Researcher: The binder covers a surface made from the target's N-terminal helix and loops, a second helix, and a loop near the C-terminus. The target is ribosomal RNA small subunit methyltransferase G from Alphaproteobacteria, and the binder is a helical minibinder of 68 residues.

Target sequence: MKINSYKEFCLFQNVSRETYEKFVIFHKTLIKWQNSINLISKNTIENIWERHFLDSAQLYNITKEFKGNIIDFGSGAGFPGLILAMMGHKKIHLVESDSKKCTFLREVSMLSEIHVKVHNSRIENLEYFDAELITARALAPLNKLIDYAEAFVNKSSTKNKFPKMLFLKGKSYRQEISNLIQKQDFSIEEFQSITDKFGKILYINKRNMLNTKNEK

Starting binder: SEEEEDEEILDMFAELKEAIERGEDRAEIKRRLREIRRVIDKRGDPQSKFALRFVIRNLEEMLEARSR

Co-folded model of the target and the binder:
């Protein structure tokens, strides 16, 4: 579906005019850089507002109450991390190992006047900090995403609350859930994606944490 | 074409959203939404059909949330 205006975009996801203007800056910058580096798949360019902008913006309905650090694993072209920052999140961390993509992410942040922290790093090398949420899109299978989150948390010298996880998954999501190692450790909520009838948004909590049961 | 029809449908939805926000007649808005749903139900592309039905649901929810 081609979304060609602010009014059309807001039929699917309500945003302020100010926020949409930041999306327009992002779009123009992305098209400019796409000529030189592969930020998005070429077959998504004509439907970029649905396939990337709306695809990320819909997550805000779940994320809007988070006030702490949000980490976007393997941010790539900045979806969903930049979009969430443009929608109002103040503590977005973008993790991307490609230096050219990191330069792009910083340019979008500057031009759109948002505040993000770009970590030019592999996920495995990310230094620990307290975070409420981890996001990812099109990075890895579900087991690998959870492994990344566990490795990140295990770097902490103190017992911290495990961040919630919010993943955009394609049509293989059922098989990925059924193949999940230690599935009983996690609570998974499934949200229908507006942009992918056959995919799902997975909202994941680590359950049965002994520390929460012992807190008084 | 289905793409041209999608553009027309989105324009009609934008007009209906404004009508809901202005407090226009509930029964007339529901009638117009039912007519658009019939057009959408004949669409061939599953993703387009799904996305357009999502907009109908959003507009219906906005209408129900209206105090008047």
């Amino acid at each position: 579906m081609k979304i060609n205006s602010y009014k059309e975009f807001c039929l699917f996801q309500n945003v302020s005019r100010e926020t949409y203007e930041k999306f327009v800056i992002f779009h123009k910058t992305l098209i400019k850089w796409q000529n030189s580096i592969n930020l998005i798949s070429k077959n998504t360019i004509e439907n970029i507002w649905e396939r990337h902008f709306l695809d990320s913006a819909q997550l805000y309905n779940i994320t809007k109450e988070f006030k702490g650090n949000i980490i976007d694993f393997g941010s790539g072209a900045g979806f969903p991390g930049l979009i969430l920052a443009m929608m109002g999140h103040k503590k977005i961390h973008l993790v991307e190992s490609d230096s050219k993509k990191c330069t792009f992410l910083r340019e979008v942040s500057m031009l759109s006047e948002i505040h993000v922290k770009v970590h030019n790093s592999r996920i495995e090398n990310l230094e620990y900090f307290d975070a409420e949420l981890i996001t990812a899109r099109a990075l890895a299978p579900l087991n690998k995403l959870i492994d990344y989150a566990e490795a990140f948390v295990n770097k902490s010298s103190t017992k911290n609350k495990f961040p919630k996880m919010l993943f955009l998954k394609g049509k293989s999501y059922r098989q990925e859930i059924s193949n999940l190692i230690q599935k009983q450790d996690f609570s998974i909520e499934e949200f229908q994606s507006i942009t992918d009838k056959f995919g799902k948004i997975l909202y994941i909590n680590k359950r049965n944490m002994l520390n929460t049961k012992n807190e008084k | 074409s289905e793409e041209e029809e999608d553009e027309e449908i989105l324009d009609m939805f934008a007009e209906l959203k404004e009508a809901i926000e202005r407090g226009e007649d509930r029964a007339e808005i529901k009638r117009r939404l039912r007519e658009i749903r019939r057009v959408i139900d004949k669409r061939g592309d599953p993703q387009s059909k799904f996305a357009l039905r999502f907009v109908i649901r959003n507009l219906e929810e906005m209408l129900e949330a209206r105090s008047r």

Modeller: The binder meets that surface with its first and third helices. All structures and outcomes here are unverified predictions, computed rather than measured.

Researcher: Is replacing binder Glu18 with Gln and Phe50 with Lys likely to harm binding?

Modeller: Yes, likely very harmful. Glu18, in the first helix, forms a salt bridge with target Lys7, while Phe50, in the third, lies against target Gln192, Ile194 and Lys197. The mutant has no reliable pose. Losing a charge pair could matter, as could putting a lysine beside Lys197, but the effects cannot be separated.

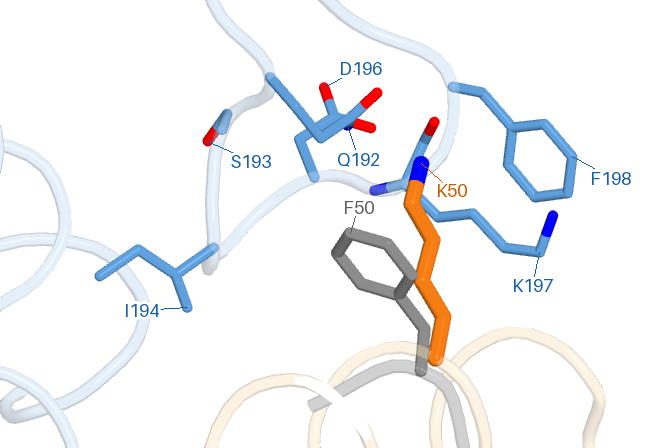
Phe50 to Lys, overlaid on the earlier pose near target Gln192, Ile194 and Lys197, with the old side chain gray, the new one orange and target residues blue. These views use one predicted model apiece and draw its polar contacts as dashes; the discussion ignores those that don't recur across predictions.

Researcher: Is the mutant with Phe54 to Val and Val55 to Trp worse than the best design so far?

Modeller: Yes, it is predicted to be far worse, with no dependable placement. These third-helix neighbours cover a hydrophobic patch: Phe54 touches target Phe12 and Ile194, and Val55 touches Leu11 and Phe12. Shrinking one while enlarging the other probably spoils the fit.

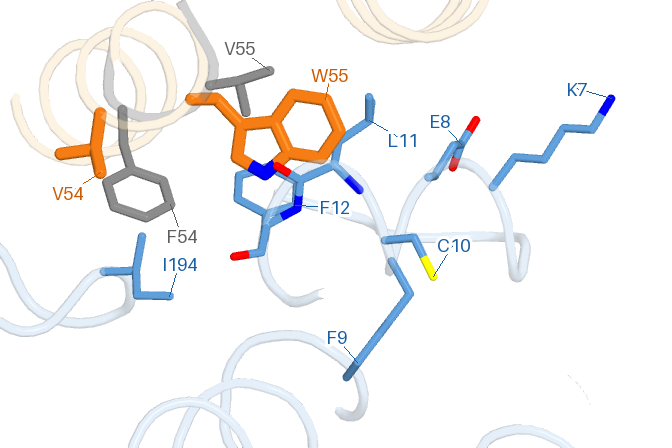
Phe54 to Val and Val55 to Trp, overlaid on the earlier pose near target Leu11, Phe12 and Ile194.

Researcher: In deciding what to keep, should we expect Phe13 to His to bind worse?

Modeller: Yes, much worse, and its position on the target becomes uncertain. Phe13, in the first helix, rests on target Leu11. Histidine's polar ring may be a poor partner for that leucine.

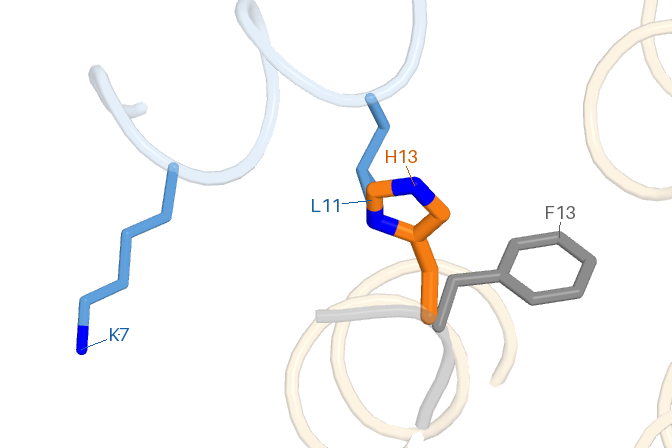
Phe13 to His, overlaid on the earlier pose beside target Lys7 and Leu11.

Researcher: If Asn58 to Val were the only difference, would binding stay the same?

Modeller: No, it is predicted to fall sharply. Asn58, in the third helix, hydrogen-bonds to the backbone of target Leu11. Valine's side chain cannot do that, which may be why the mutant finds no convincing pose.

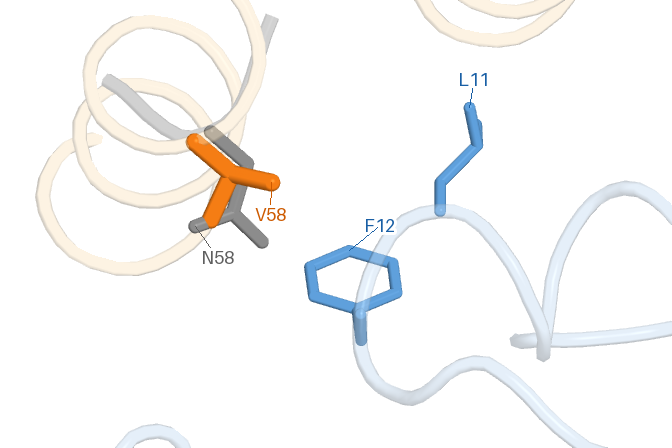
Asn58 to Val beside target Leu11 and Phe12.

Researcher: Is this a worse binder after Leu52 to Asn?

Modeller: Yes, far worse in the prediction. Leu52, in the third helix, sits against target Met1, which asparagine only grazes. Binder Leu10 also loses contact with target Leu11, and binder Lys17 loses its hydrogen bond to the backbone of target Cys10. A polar amide probably gives methionine too little hydrophobic surface.

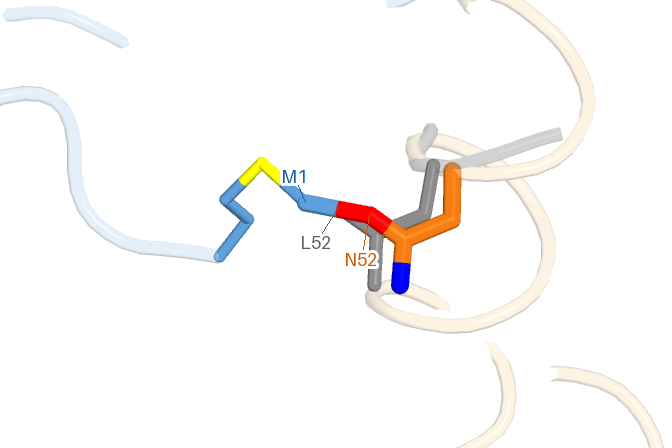
Leu52 to Asn beside target Met1.

Researcher: What would you expect Phe13 to Ala to do to binding strength?

Modeller: Probably nothing. Alanine still touches target Leu11, so the ring seems dispensable. That suggests histidine's problem is the polarity it brings. The starting sequence remains the best design so far.

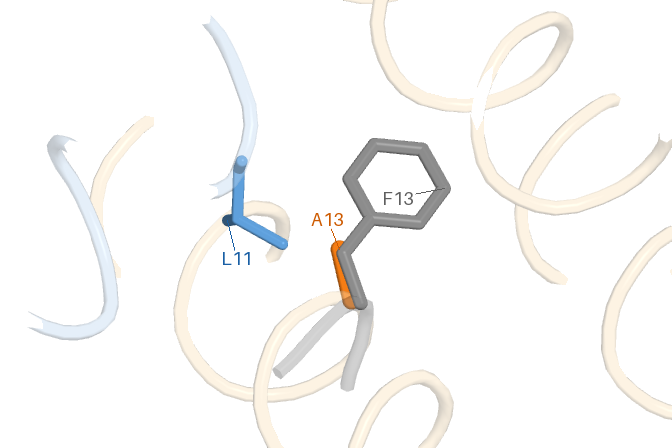
Phe13 to Ala beside target Leu11.

Researcher: Are Leu52 to Ile and Phe54 to Tyr together likely to be harmful?

Modeller: Yes, likely harmful. Tyr54 keeps the contacts with target Phe12 and Ile194, but Ile52 has no consistent contact with Met1 or any other target residue. Binder Gln47 gains packing against target Lys197 while Phe50 loses it, and the Lys17 bond to target Cys10 goes. Isoleucine's different branching may be responsible, though this pair cannot establish that.

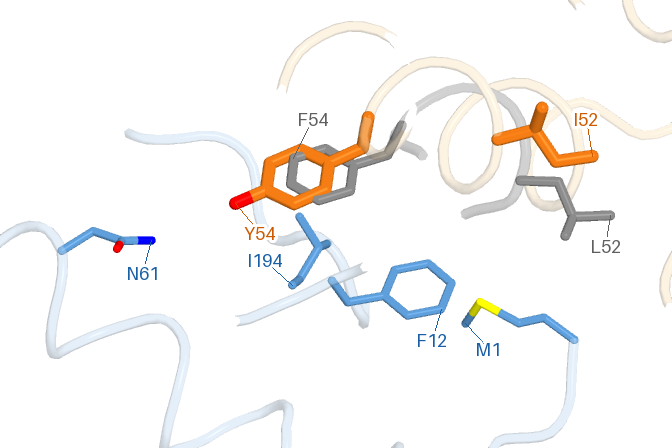
Leu52 to Ile and Phe54 to Tyr near target Met1, Phe12 and Ile194.

Researcher: Is the Ala14 to Val mutant worse than the best design so far?

Modeller: No, it is predicted to be better, and we carry Val14 forward. Alanine at this first-helix position hardly reaches target Leu11, whereas valine fits against Lys7, Glu8 and Leu11. Its two extra methyl groups probably fill spare room. The gain comes despite losing the Leu10 contact with target Leu11 and the Lys17 bond to Cys10, so neither appears essential.

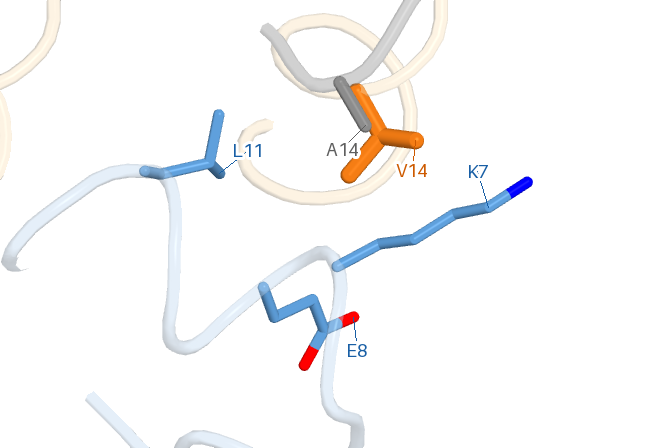
Ala14 to Val against target Lys7, Glu8 and Leu11.

Researcher: With Val14 in place, should Phe54 to Tyr by itself bind worse?

Modeller: No, it should bind about the same, and Phe54 stays. Either ring lies against target Phe12 and Ile194, and binder Leu10 regains target Leu11. This points toward Ile52 as the trouble in the earlier pair, although the background differs.

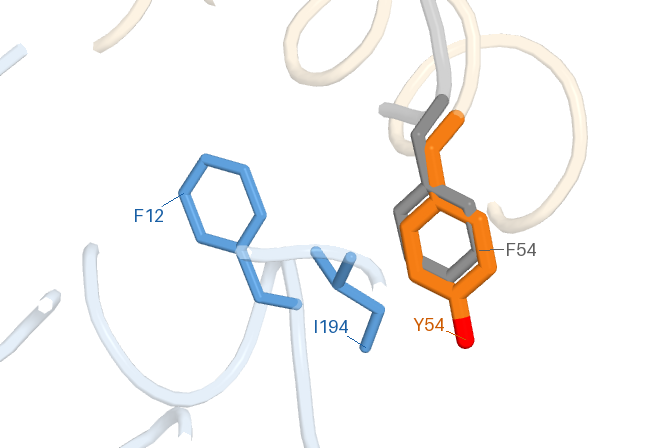
Phe54 to Tyr beside target Phe12 and Ile194.

Researcher: Would binding stay the same with Phe13 to Tyr as the only difference?

Modeller: No, a large decrease is predicted. Tyrosine still touches target Leu11, while binder Gln47 loses a hydrogen bond to the backbone of target Ile194. Those contacts hardly explain so large a drop. With phenylalanine and alanine accepted and histidine and tyrosine penalized, I infer that polar groups suit this position poorly.

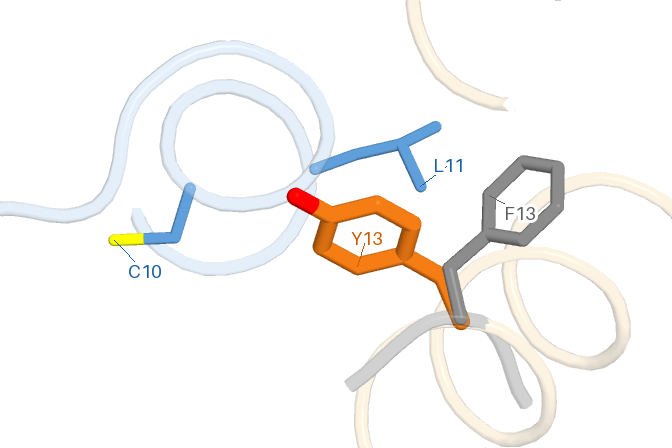
Phe13 to Tyr near target Cys10 and Leu11, with the old binder overlaid on the new pose.

Researcher: Is it a worse binder after Phe13 to Ile and Phe50 to Asn?

Modeller: Yes, it is expected to bind far worse. Ile13 keeps touching target Leu11. Asn50 still meets Lys197, but trades the ring's packing on Gln192 and Ile194 for hydrogen bonds to the backbone of Ser193 and Ile194. Binder Ala51 gains target Phe12, and Asn58 loses its bond to Leu11. The new bonds may not repay the lost packing, but Ile13 could also contribute.

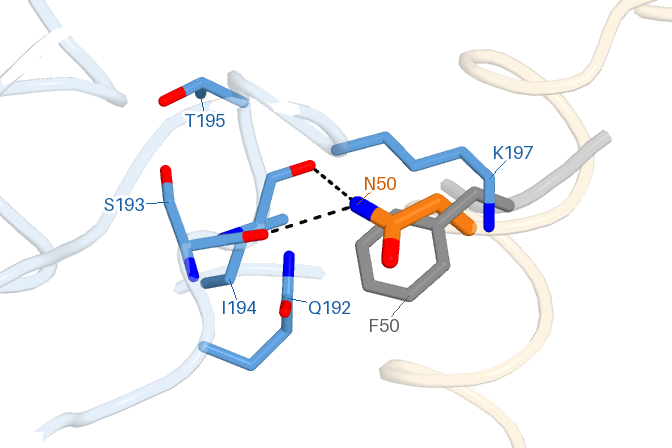
Phe50 to Asn beside target Gln192, Ser193, Ile194 and Lys197.

Researcher: What would you expect from Glu7 to Arg with Ala51 to Met?

Modeller: Probably stronger binding, so both join Val14 in the best design so far. In the first helix, Glu7 only brushes target Asn4. Arginine packs there, hydrogen-bonds to the backbone of Lys2 and forms a salt bridge with Glu8. In the third helix, Ala51 touches only target Met1, while methionine also reaches Phe12, Glu50 and Thr195.

Elsewhere, binder Lys17 recovers its bond to target Cys10, Phe50 adds Ser193, and Gln47 loses its bond to Ile194. Better charge pairing and fuller packing are both plausible causes, and neither replacement can take the credit alone.

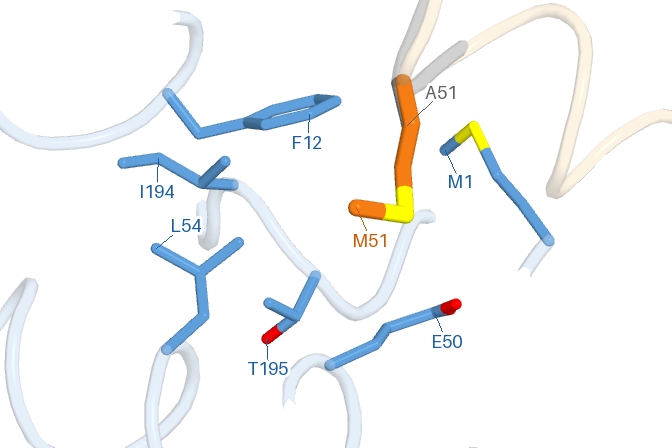
Ala51 to Met among target Met1, Phe12, Glu50 and Thr195.

Researcher: Are Lys17 to Tyr and Leu52 to Val likely to harm binding?

Modeller: Yes, likely harmful. Lys17, in the first helix, touches target Leu11 and hydrogen-bonds to Asn14 and the Cys10 backbone. Tyrosine keeps only the Leu11 contact. Val52 still meets target Met1, but binder Met51 loses Thr195, while Gln47 regains its Ile194 bond. The missing lysine bonds or the shorter side chain at 52 could account for the decline.

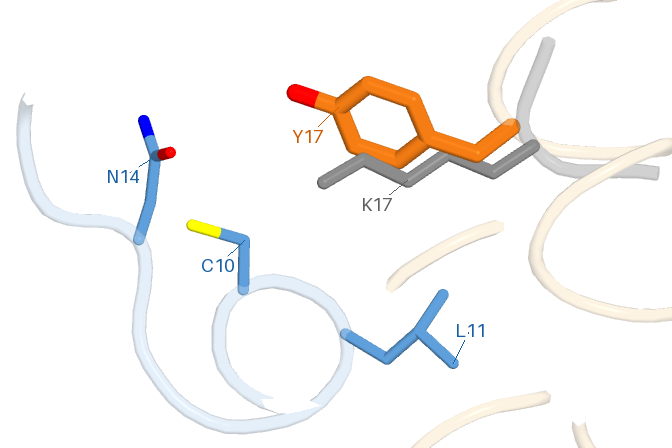
Lys17 to Tyr beside target Cys10, Leu11 and Asn14.

Researcher: Is the mutant with Met51 to His and Phe54 to Met worse than the best design so far?

Modeller: Yes, far worse by prediction. His51 keeps target Met1 and Thr195 and bonds to the Thr195 backbone, but gives up Phe12 and Glu50. Met54 keeps only Ile194. Binder Asn58 gains a bond to the Phe12 backbone, while Val14 loses target Glu8 and Lys17 loses Cys10. Both replacements withdraw packing from target Phe12, which I suspect is the main cost.

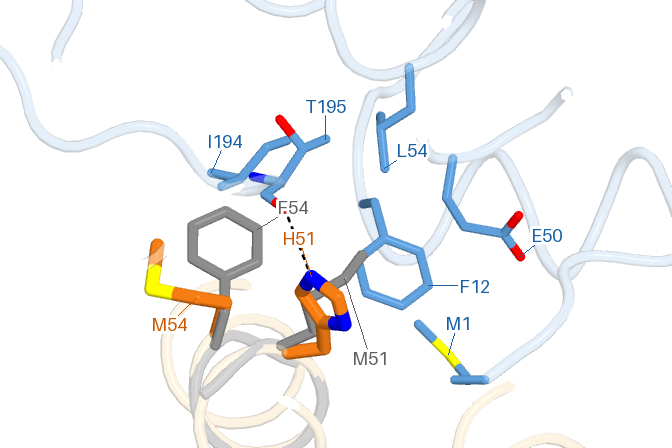
Met51 to His and Phe54 to Met near target Met1, Phe12, Ile194 and Thr195.

Researcher: Alongside Arg7 and Met51, should Phe54 to Tyr bind worse?

Modeller: No, it should again bind about the same, so we retain Phe54. The ring still covers target Phe12 and Ile194, although binder Val14 loses contact with target Glu8. The hydroxyl seems tolerated without adding anything.

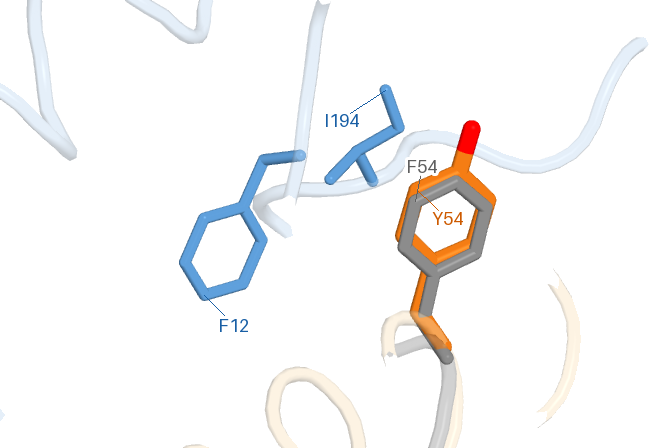
Phe54 to Tyr against target Phe12 and Ile194.

Researcher: Which design is best overall?

Modeller: The one with Glu7 to Arg, Ala14 to Val and Ala51 to Met. It is predicted to bind far better than the start, with a confidently modelled interface.

Final binder: SEEEEDREILDMFVELKEAIERGEDRAEIKRRLREIRRVIDKRGDPQSKFMLRFVIRNLEEMLEARSR

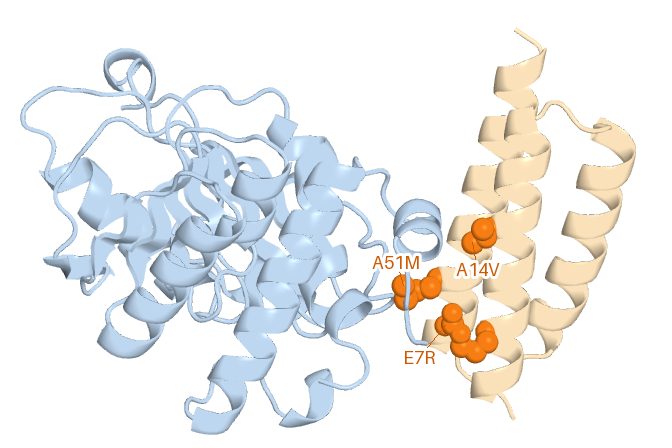
The final complex, with the target pale blue, the binder pale orange and the side chains that differ from the start as orange spheres.

Researcher: What does this target want from a binder?

Modeller: The predictions favor close hydrophobic cover of target Met1, Leu11, Phe12 and Ile194. On the binder, that means valine at 14, leucine at 52, and phenylalanine or tyrosine at 54, with Phe50 and Val55 best retained, though neither is tested alone. Position 13 accepts phenylalanine or alanine. Met51 and Arg7 are favored as a pair, one extending the packing and the other meeting target Glu8.

Around that core, they favor Asn58 for its backbone hydrogen bond and, less certainly, Lys17 and Glu18 for their polar contacts. They disfavor histidine or tyrosine at 13, asparagine at 52, valine at 58, and combinations that trade hydrophobic packing at 50, 51 or 54 for polar contacts.